Interviewer: The target is an ASCH domain-containing protein: MKNLQLAVKSEYFDAIKSGEKTEEYRLVNDYWWERLVGRDFDRLIITKGYPKRDDESRRIECKYRGYEIKEITHPHFGSEPVEVFSIKVEL

The starting nanobody, numbered sequentially, is: QVQLQESGGGLVQPGGSLRLSCAASGSTSSLSANGWYRQAPGKQRELVAAITILGVTFYADSVKGRFTISRDNAKNTVYLQMNSLKPEDTAVYYCTALYRSRWRLYWGQGTQVTVSS

The two are predicted to dock like this:
């Protein structure tokens, strides 16, 4: 079983857990290209920061449903459009 | 269904150049990116270069400054210009495509590039 693990800030973790947030963004760059493109995963693991392995309260597991590349404008990335991997995080 | 057809491989002397082409057929309206991978005998496939639909490019460190990926959107064709070729560049080169909502790569059949005296 191959897992993709993504650490996120507390507010994003909570929004994913509640179902309010269904996508997680990562910039299209060398680092994320190598981790995502041409890779298969069975499970997606979302963590609130970097918890110890057995801290289930800071950990969500779901089926890995892939991603798409899209252009977004988001204050977190500045005022100009950027390309992102939009990773599906639906529970 | 998308099909990818590579061309332009062959035998070349060290220091020489080759230009690989990859034409896509079938539905292409949702293209996100193209790539070139290579596999030498006994080694794993490795990314050589990639280009997104918006024109952002990535290169393996071993080919930076020598290889250039480009795309002709009108012809639905991606290219790899390979200059200053070295024996280490000998491999089967594979064209790839990534489409919207299809996170897995489509692969061509590969074309052999051999750099030898």
């Amino acid at each position: 079983m191959k897992n993709l693990q993504l650490a996120v800030k507390s507010e994003y973790f909570d929004a994913i857990k509640s179902g309010e947030k269904t996508e997680e963004y990562r910039l299209v760059n060398d680092y994320w290209w190598e981790r995502l493109v041409g890779r298969d995963f069975d499970r997606l693991i979302i963590t609130k920061g970097y918890p110890k392995r057995d801290d289930e309260s800071r950990r969500i597991e779901c089926k890995y449903r892939g991603y798409e590349i899209k252009e977004i404008t988001h204050p977190h990335f500045g005022s100009e459009p950027v390309e992102v991997f939009s990773i599906k995080v639906e529970l | 269904q998308v099909q990818l057809q590579e061309s332009g491989g062959g035998l070349v002397q060290p220091g020489g150049s080759l230009r690989l082409s990859c034409a896509a057929s079938g539905s292409t309206s949702s293209l996100s990116a193209n790539g070139w991978y290579r596999q030498a005998p006994g080694k794993q496939r490795e990314l050589v270069a990639a280009i997104t639909i918006l024109g952002v490019t990535f290169y393996a460190d071993s080919v930076k400054g020598r290889f250039t990926i480009s795309r002709d959107n009108a012809k639905n064709t991606v290219y790899l210009q390979m200059n200053s070729l070295k024996p280490e560049d000998t491999a089967v080169y594979y064209c790839t495509a990534l489409y919207r909502s299809r996170w897995r790569l489509y692969w061509g059949q590969g074309t052999q590039v051999t750099v030898s005296s």

Designer: Every structure and outcome here is computed, with no binding measured.

Interviewer: What comes of methionine in place of the binder's Ser32, with serine in place of Leu98?

Designer: Predicted affinity is far lower. Ser32 lies against the target's Ile69, and Leu98 against Tyr67 and Ile69. The variant has no reliable placement, but crowding at 32 or lost hydrophobic surface at 98 could be responsible.

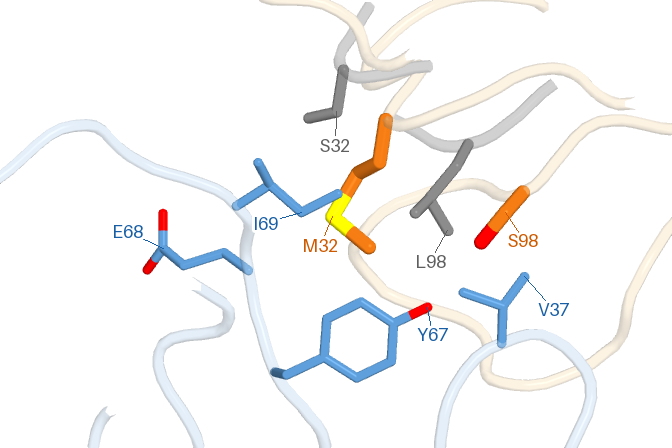
Methionine replaces Ser32 and serine replaces Leu98 near target Tyr67 and Ile69, with old side chains gray, new ones orange and target residues blue. Dashes in these pictures mark polar contacts in a single prediction; the text counts only contacts that most of the models share.

Interviewer: And threonine in place of Ala33, with leucine in place of Phe58?

Designer: The modelled interface deteriorates. Both original residues touch the target's Trp33, and Phe58 also covers Val28, Asn29 and Asp30. The new pose is uncertain, though leucine may be a weak substitute for a flat ring.

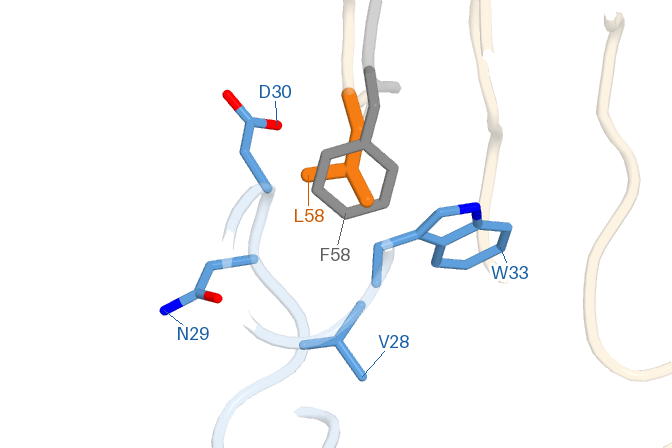
Leucine replaces Phe58 beside target Val28, Asn29, Asp30 and Trp33.

Interviewer: What about isoleucine in place of Leu98 and serine in place of Arg104?

Designer: That is a poorer predicted binder. Residue 98 shifts from the target's Tyr67 and Ile69 to Trp33 and Val37, while serine gives up arginine's salt bridge to Asp40. The binder's Trp103 also leaves Tyr64.

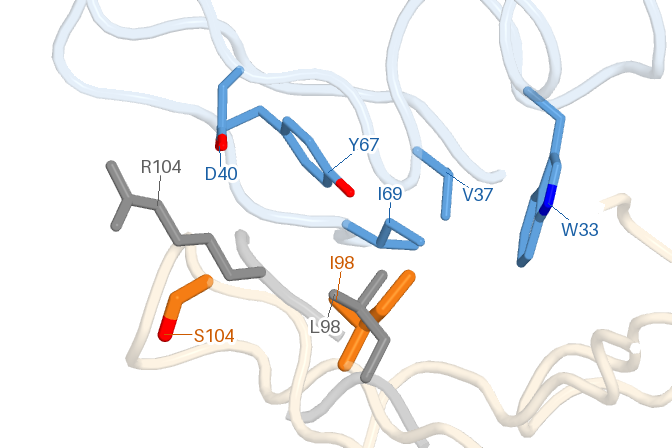
Isoleucine replaces Leu98 and serine replaces Arg104 near target Val37, Asp40 and Tyr67.

Interviewer: Suppose we have arginine in place of Phe58 and methionine in place of Trp103.

Designer: The pair is predicted to impair binding. Arginine pairs with the target's Asp30 but abandons Val28 and Asn29. Methionine keeps Tyr64, losing Gly66 and Tyr67 along with a backbone hydrogen bond. The Arg104 salt bridge goes too, and new packing elsewhere apparently cannot compensate.

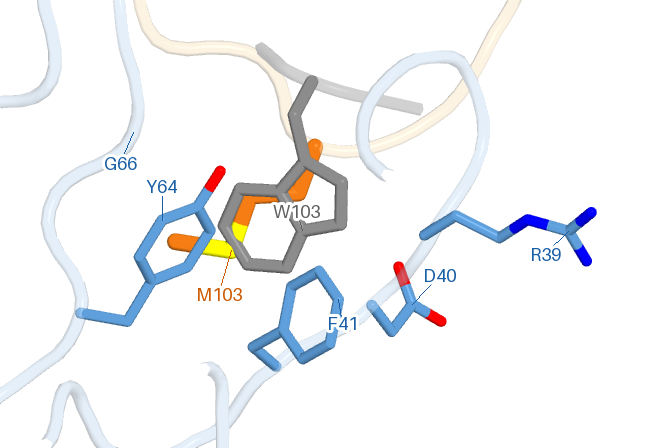
Methionine replaces Trp103 near target Tyr64 and Gly66, with the old binder laid onto the new pose.

Interviewer: How does alanine do in place of both Ser32 and Leu54?

Designer: It is predicted to diminish binding sharply, leaving no trustworthy pose. Leu54 in CDR2 rests on the target's Glu71 and Glu83, which alanine may be too short to cover. Ser32's contact with Ile69 is also at stake.

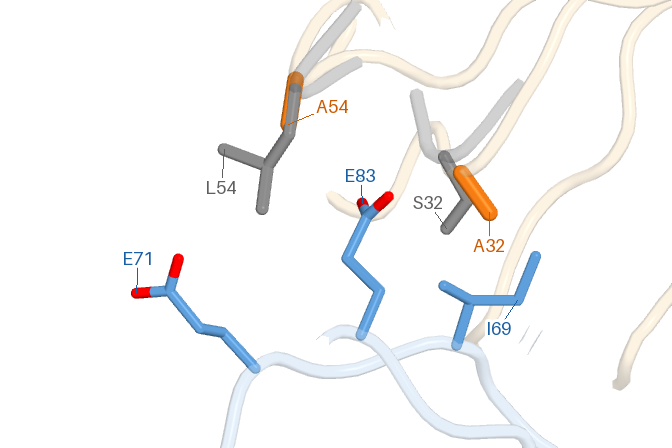
Alanines replace Ser32 and Leu54 near target Ile69, Glu71 and Glu83, with the variant laid onto the earlier pose.

Interviewer: And alanine in place of Ser32, now with threonine in place of Val56?

Designer: Predicted affinity is higher, making this the best design so far. Valine only grazes the target's Glu83, whereas similarly shaped threonine has a hydroxyl and hydrogen-bonds to it. Ala32 releases Ile69, and tolerating that suggests Leu54 was the previous variant's costly loss. In CDR3, Leu98 gains Val37, and Trp103 gains Glu68 while losing Tyr64, Gly66 and its backbone bond to Tyr67.

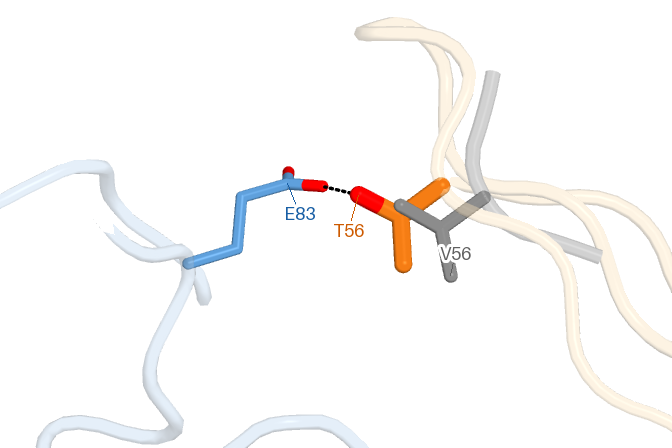
Threonine replaces Val56 beside target Glu83.

Interviewer: From there, what about lysine in place of Thr56 and tyrosine in place of Leu105?

Designer: The modelled interface deteriorates badly, with no dependable pose. Lysine removes the hydroxyl that bonds to the target's Glu83, and tyrosine may be too bulky where leucine meets Val37 and Gly38.

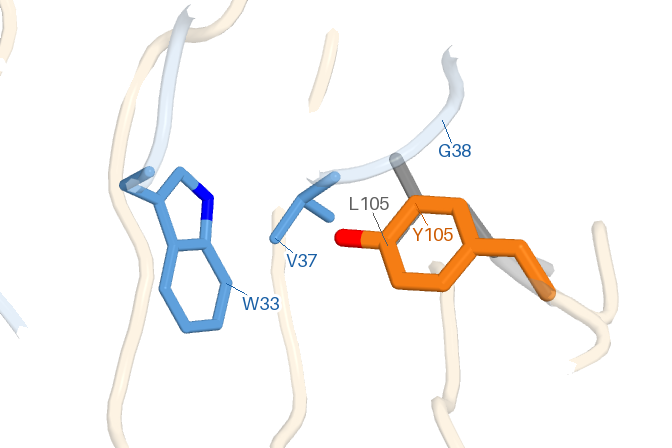
Tyrosine replaces Leu105 near target Trp33, Val37 and Gly38.

Interviewer: Glutamine in place of Thr56, with tryptophan in place of Tyr59?

Designer: Predicted affinity is essentially unchanged, so Thr56 and Tyr59 stay. Glutamine trades the hydrogen bond to the target's Glu83 for one to Val28's backbone, perhaps an even exchange. Tryptophan loses only a glancing contact with Asp30.

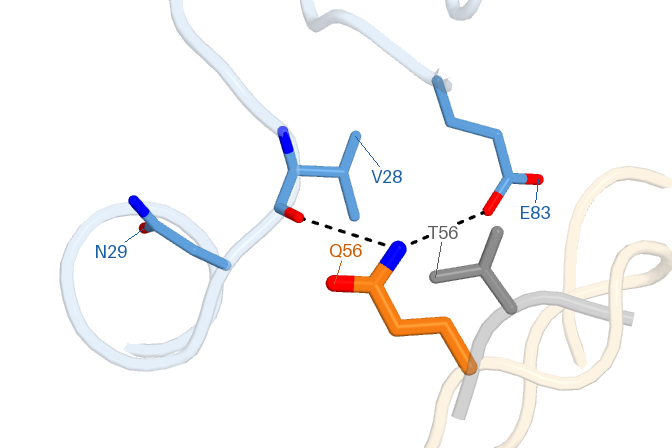
Glutamine replaces Thr56 near target Val28, Asn29 and Glu83.

Interviewer: What follows from aspartate in place of Asn34 and glycine in place of Leu98?

Designer: A much poorer predicted binder, whose position is unresolved. Asn34 brushes the target's Trp33, and Leu98 touches Val37. Adding charge while removing a hydrophobic side chain probably suits this nonpolar patch badly.

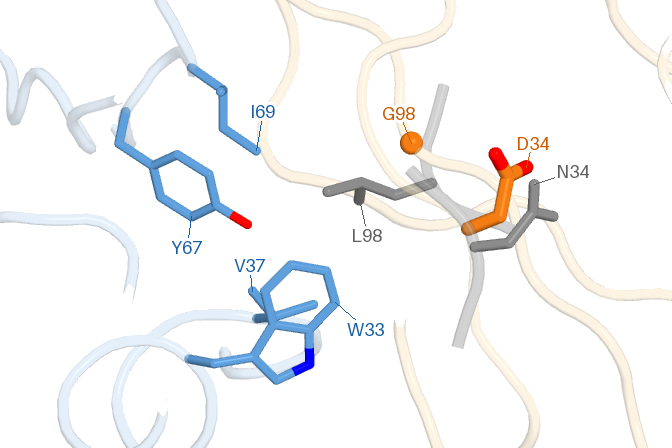
Aspartate replaces Asn34 and glycine replaces Leu98 near target Trp33 and Val37.

Interviewer: How about arginine in place of Leu54 and serine in place of Tyr59?

Designer: The modelled interface improves, and both mutations carry forward. Arginine's long chain preserves the packing against the target's Glu71 and Glu83, while its positive tip adds a salt bridge to Glu71. That is the likelier source of the gain, since serine, like tyrosine, merely skims Asp30.

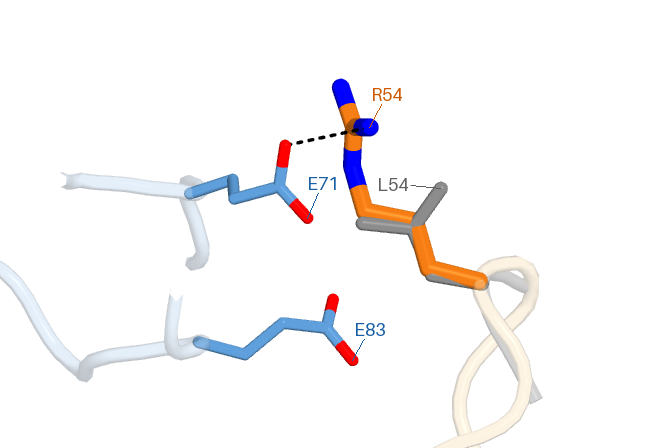
Arginine replaces Leu54 beside target Glu71 and Glu83.

Interviewer: And isoleucine in place of Trp103, with histidine in place of Leu105?

Designer: Predicted affinity is lower. Tryptophan spans the target's strand at Tyr67, Glu68 and Ile69, whereas isoleucine reaches Gly66 and Tyr67. Histidine keeps Val37 but loses Gly38. Ile69 picks up contact with the binder's Ala32 and a backbone hydrogen bond with Arg100, seemingly too little in return.

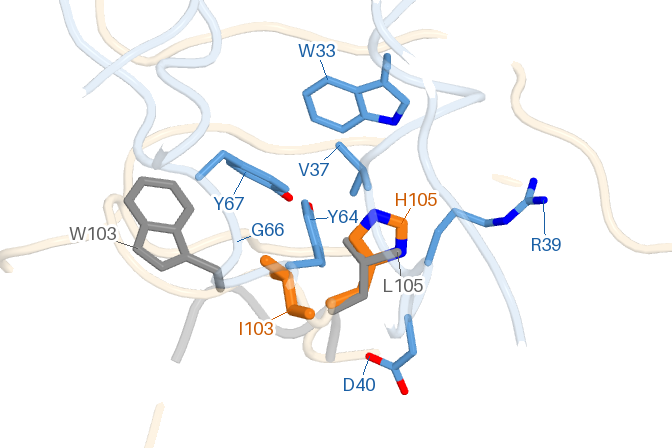
Isoleucine replaces Trp103 and histidine replaces Leu105 near target Val37, Gly66 and Tyr67.

Interviewer: What about leucine in place of Tyr99 and asparagine in place of Arg102?

Designer: This is a better predicted binder and becomes the best design so far. Neither CDR3 position touches the target consistently, before or after, so contacts don't explain it. An effect on loop shape is possible.

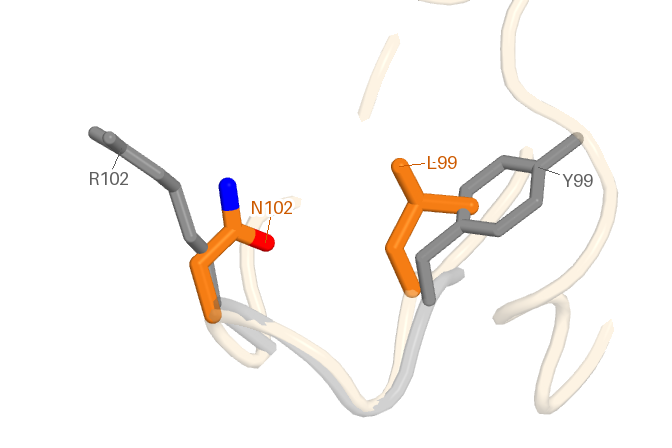
Leucine replaces Tyr99 and asparagine replaces Arg102, with no target residue close enough to draw.

Interviewer: Asparagine in place of Arg54, with valine in place of Trp103?

Designer: Those are predicted to impair binding. Asparagine hydrogen-bonds to the target's Glu83 but forfeits the Glu71 salt bridge. Valine gains Gly66 and a backbone bond with Gly38, yet leaves Glu68 and Ile69. Both smaller side chains probably cover too little.

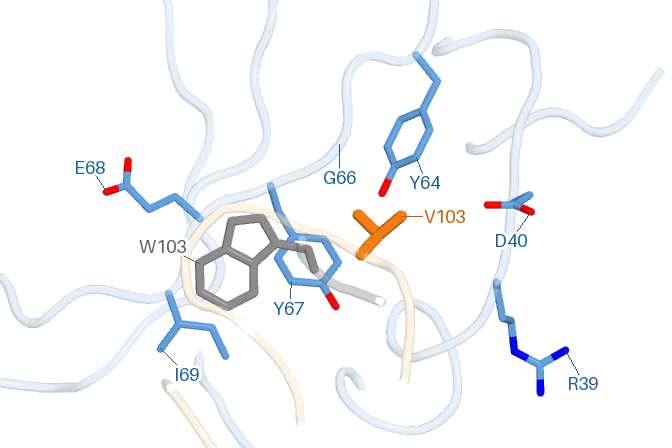
Valine replaces Trp103 near target Gly66, Tyr67, Glu68 and Ile69.

Interviewer: What happens with serine in place of Thr52 and glycine in place of Ser59?

Designer: Predicted affinity is much lower, and the pose is unreliable. Thr52 both nestles against the target's Glu83 and hydrogen-bonds to it. Serine lacks the methyl that may steady this arrangement, while glycine removes a marginal Asp30 contact and could loosen the backbone.

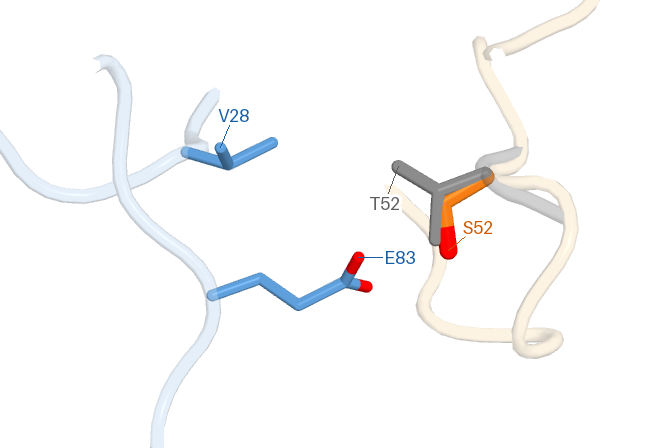
Serine replaces Thr52 near target Val28 and Glu83, with the variant laid onto the earlier pose.

Interviewer: And aspartate in place of Ser59, with glutamate in place of Leu98?

Designer: The modelled interface deteriorates. Glutamate still touches the target's Val37 and adds a hydrogen bond to Tyr67, but burying its charge may cost more than that earns. Aspartate loses serine's faint contact with the similarly acidic Asp30.

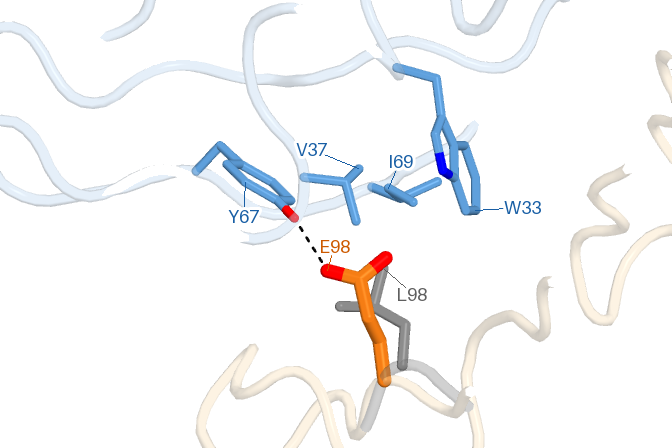
Glutamate replaces Leu98 near target Trp33, Val37, Tyr67 and Ile69.

Interviewer: How do tryptophan in place of Phe58 and methionine in place of Ser59 fare?

Designer: They are predicted to diminish binding greatly. Tryptophan hydrogen-bonds to the target's Asp30 and keeps Asn29, but loses Val28 and Trp33, suggesting the larger ring fits poorly. Methionine makes no lasting contact. The binder's Asp61 no longer sits near the like-charged Asp30, but this doesn't rescue the variant.

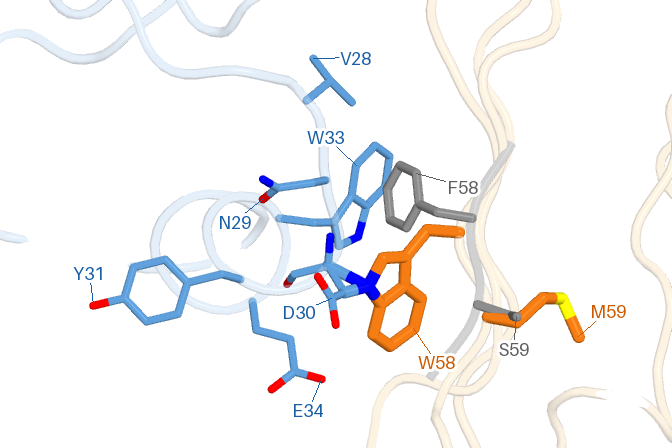
Tryptophan replaces Phe58 and methionine replaces Ser59 near target Val28, Asn29, Asp30 and Trp33.

Interviewer: Which design is best overall?

Designer: The one carrying Ala32, Arg54, Thr56, Ser59, Leu99 and Asn102, a far better predicted binder than the start, with a confidently modelled interface: QVQLQESGGGLVQPGGSLRLSCAASGSTSSLAANGWYRQAPGKQRELVAAITIRGTTFSADSVKGRFTISRDNAKNTVYLQMNSLKPEDTAVYYCTALLRSNWRLYWGQGTQVTVSS

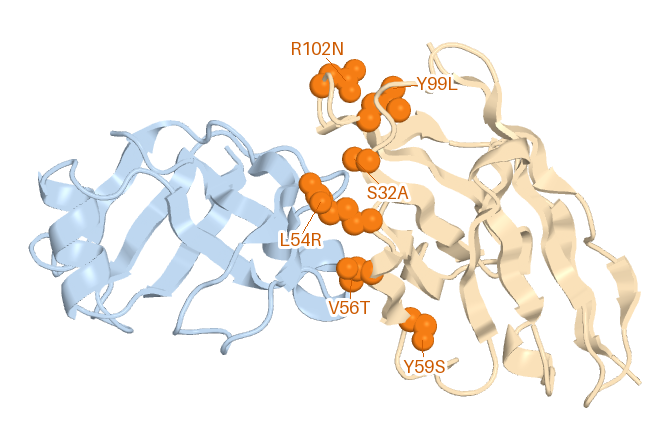
The final complex shows the target in pale blue, the binder in pale orange and side chains that differ from the start as orange spheres.

Interviewer: What does this target want from a binder?

Designer: The predictions favor nonpolar packing around the target's helical Trp33, supplied by the binder's Ala33, Leu47, Ala50 and especially Phe58, with a hydrogen bond from Tyr37. The target's acidic Glu71 and Glu83 suit a long, positive side chain at 54 and hydrogen-bond donors at 52 and 56, preferably threonines. In CDR3, leucines at 98 and 105 cover the target's Val37, and a broad aromatic at 103 spans Tyr67 to Ile69.

Because mutations come in pairs, individual preferences remain inferences. Still, the predictions argue against replacing Phe58 or Leu105, shrinking residues 52, 54 or 103, and making 98 small or charged. Above all, avoid sacrificing well-fitted packing for an extra polar bond.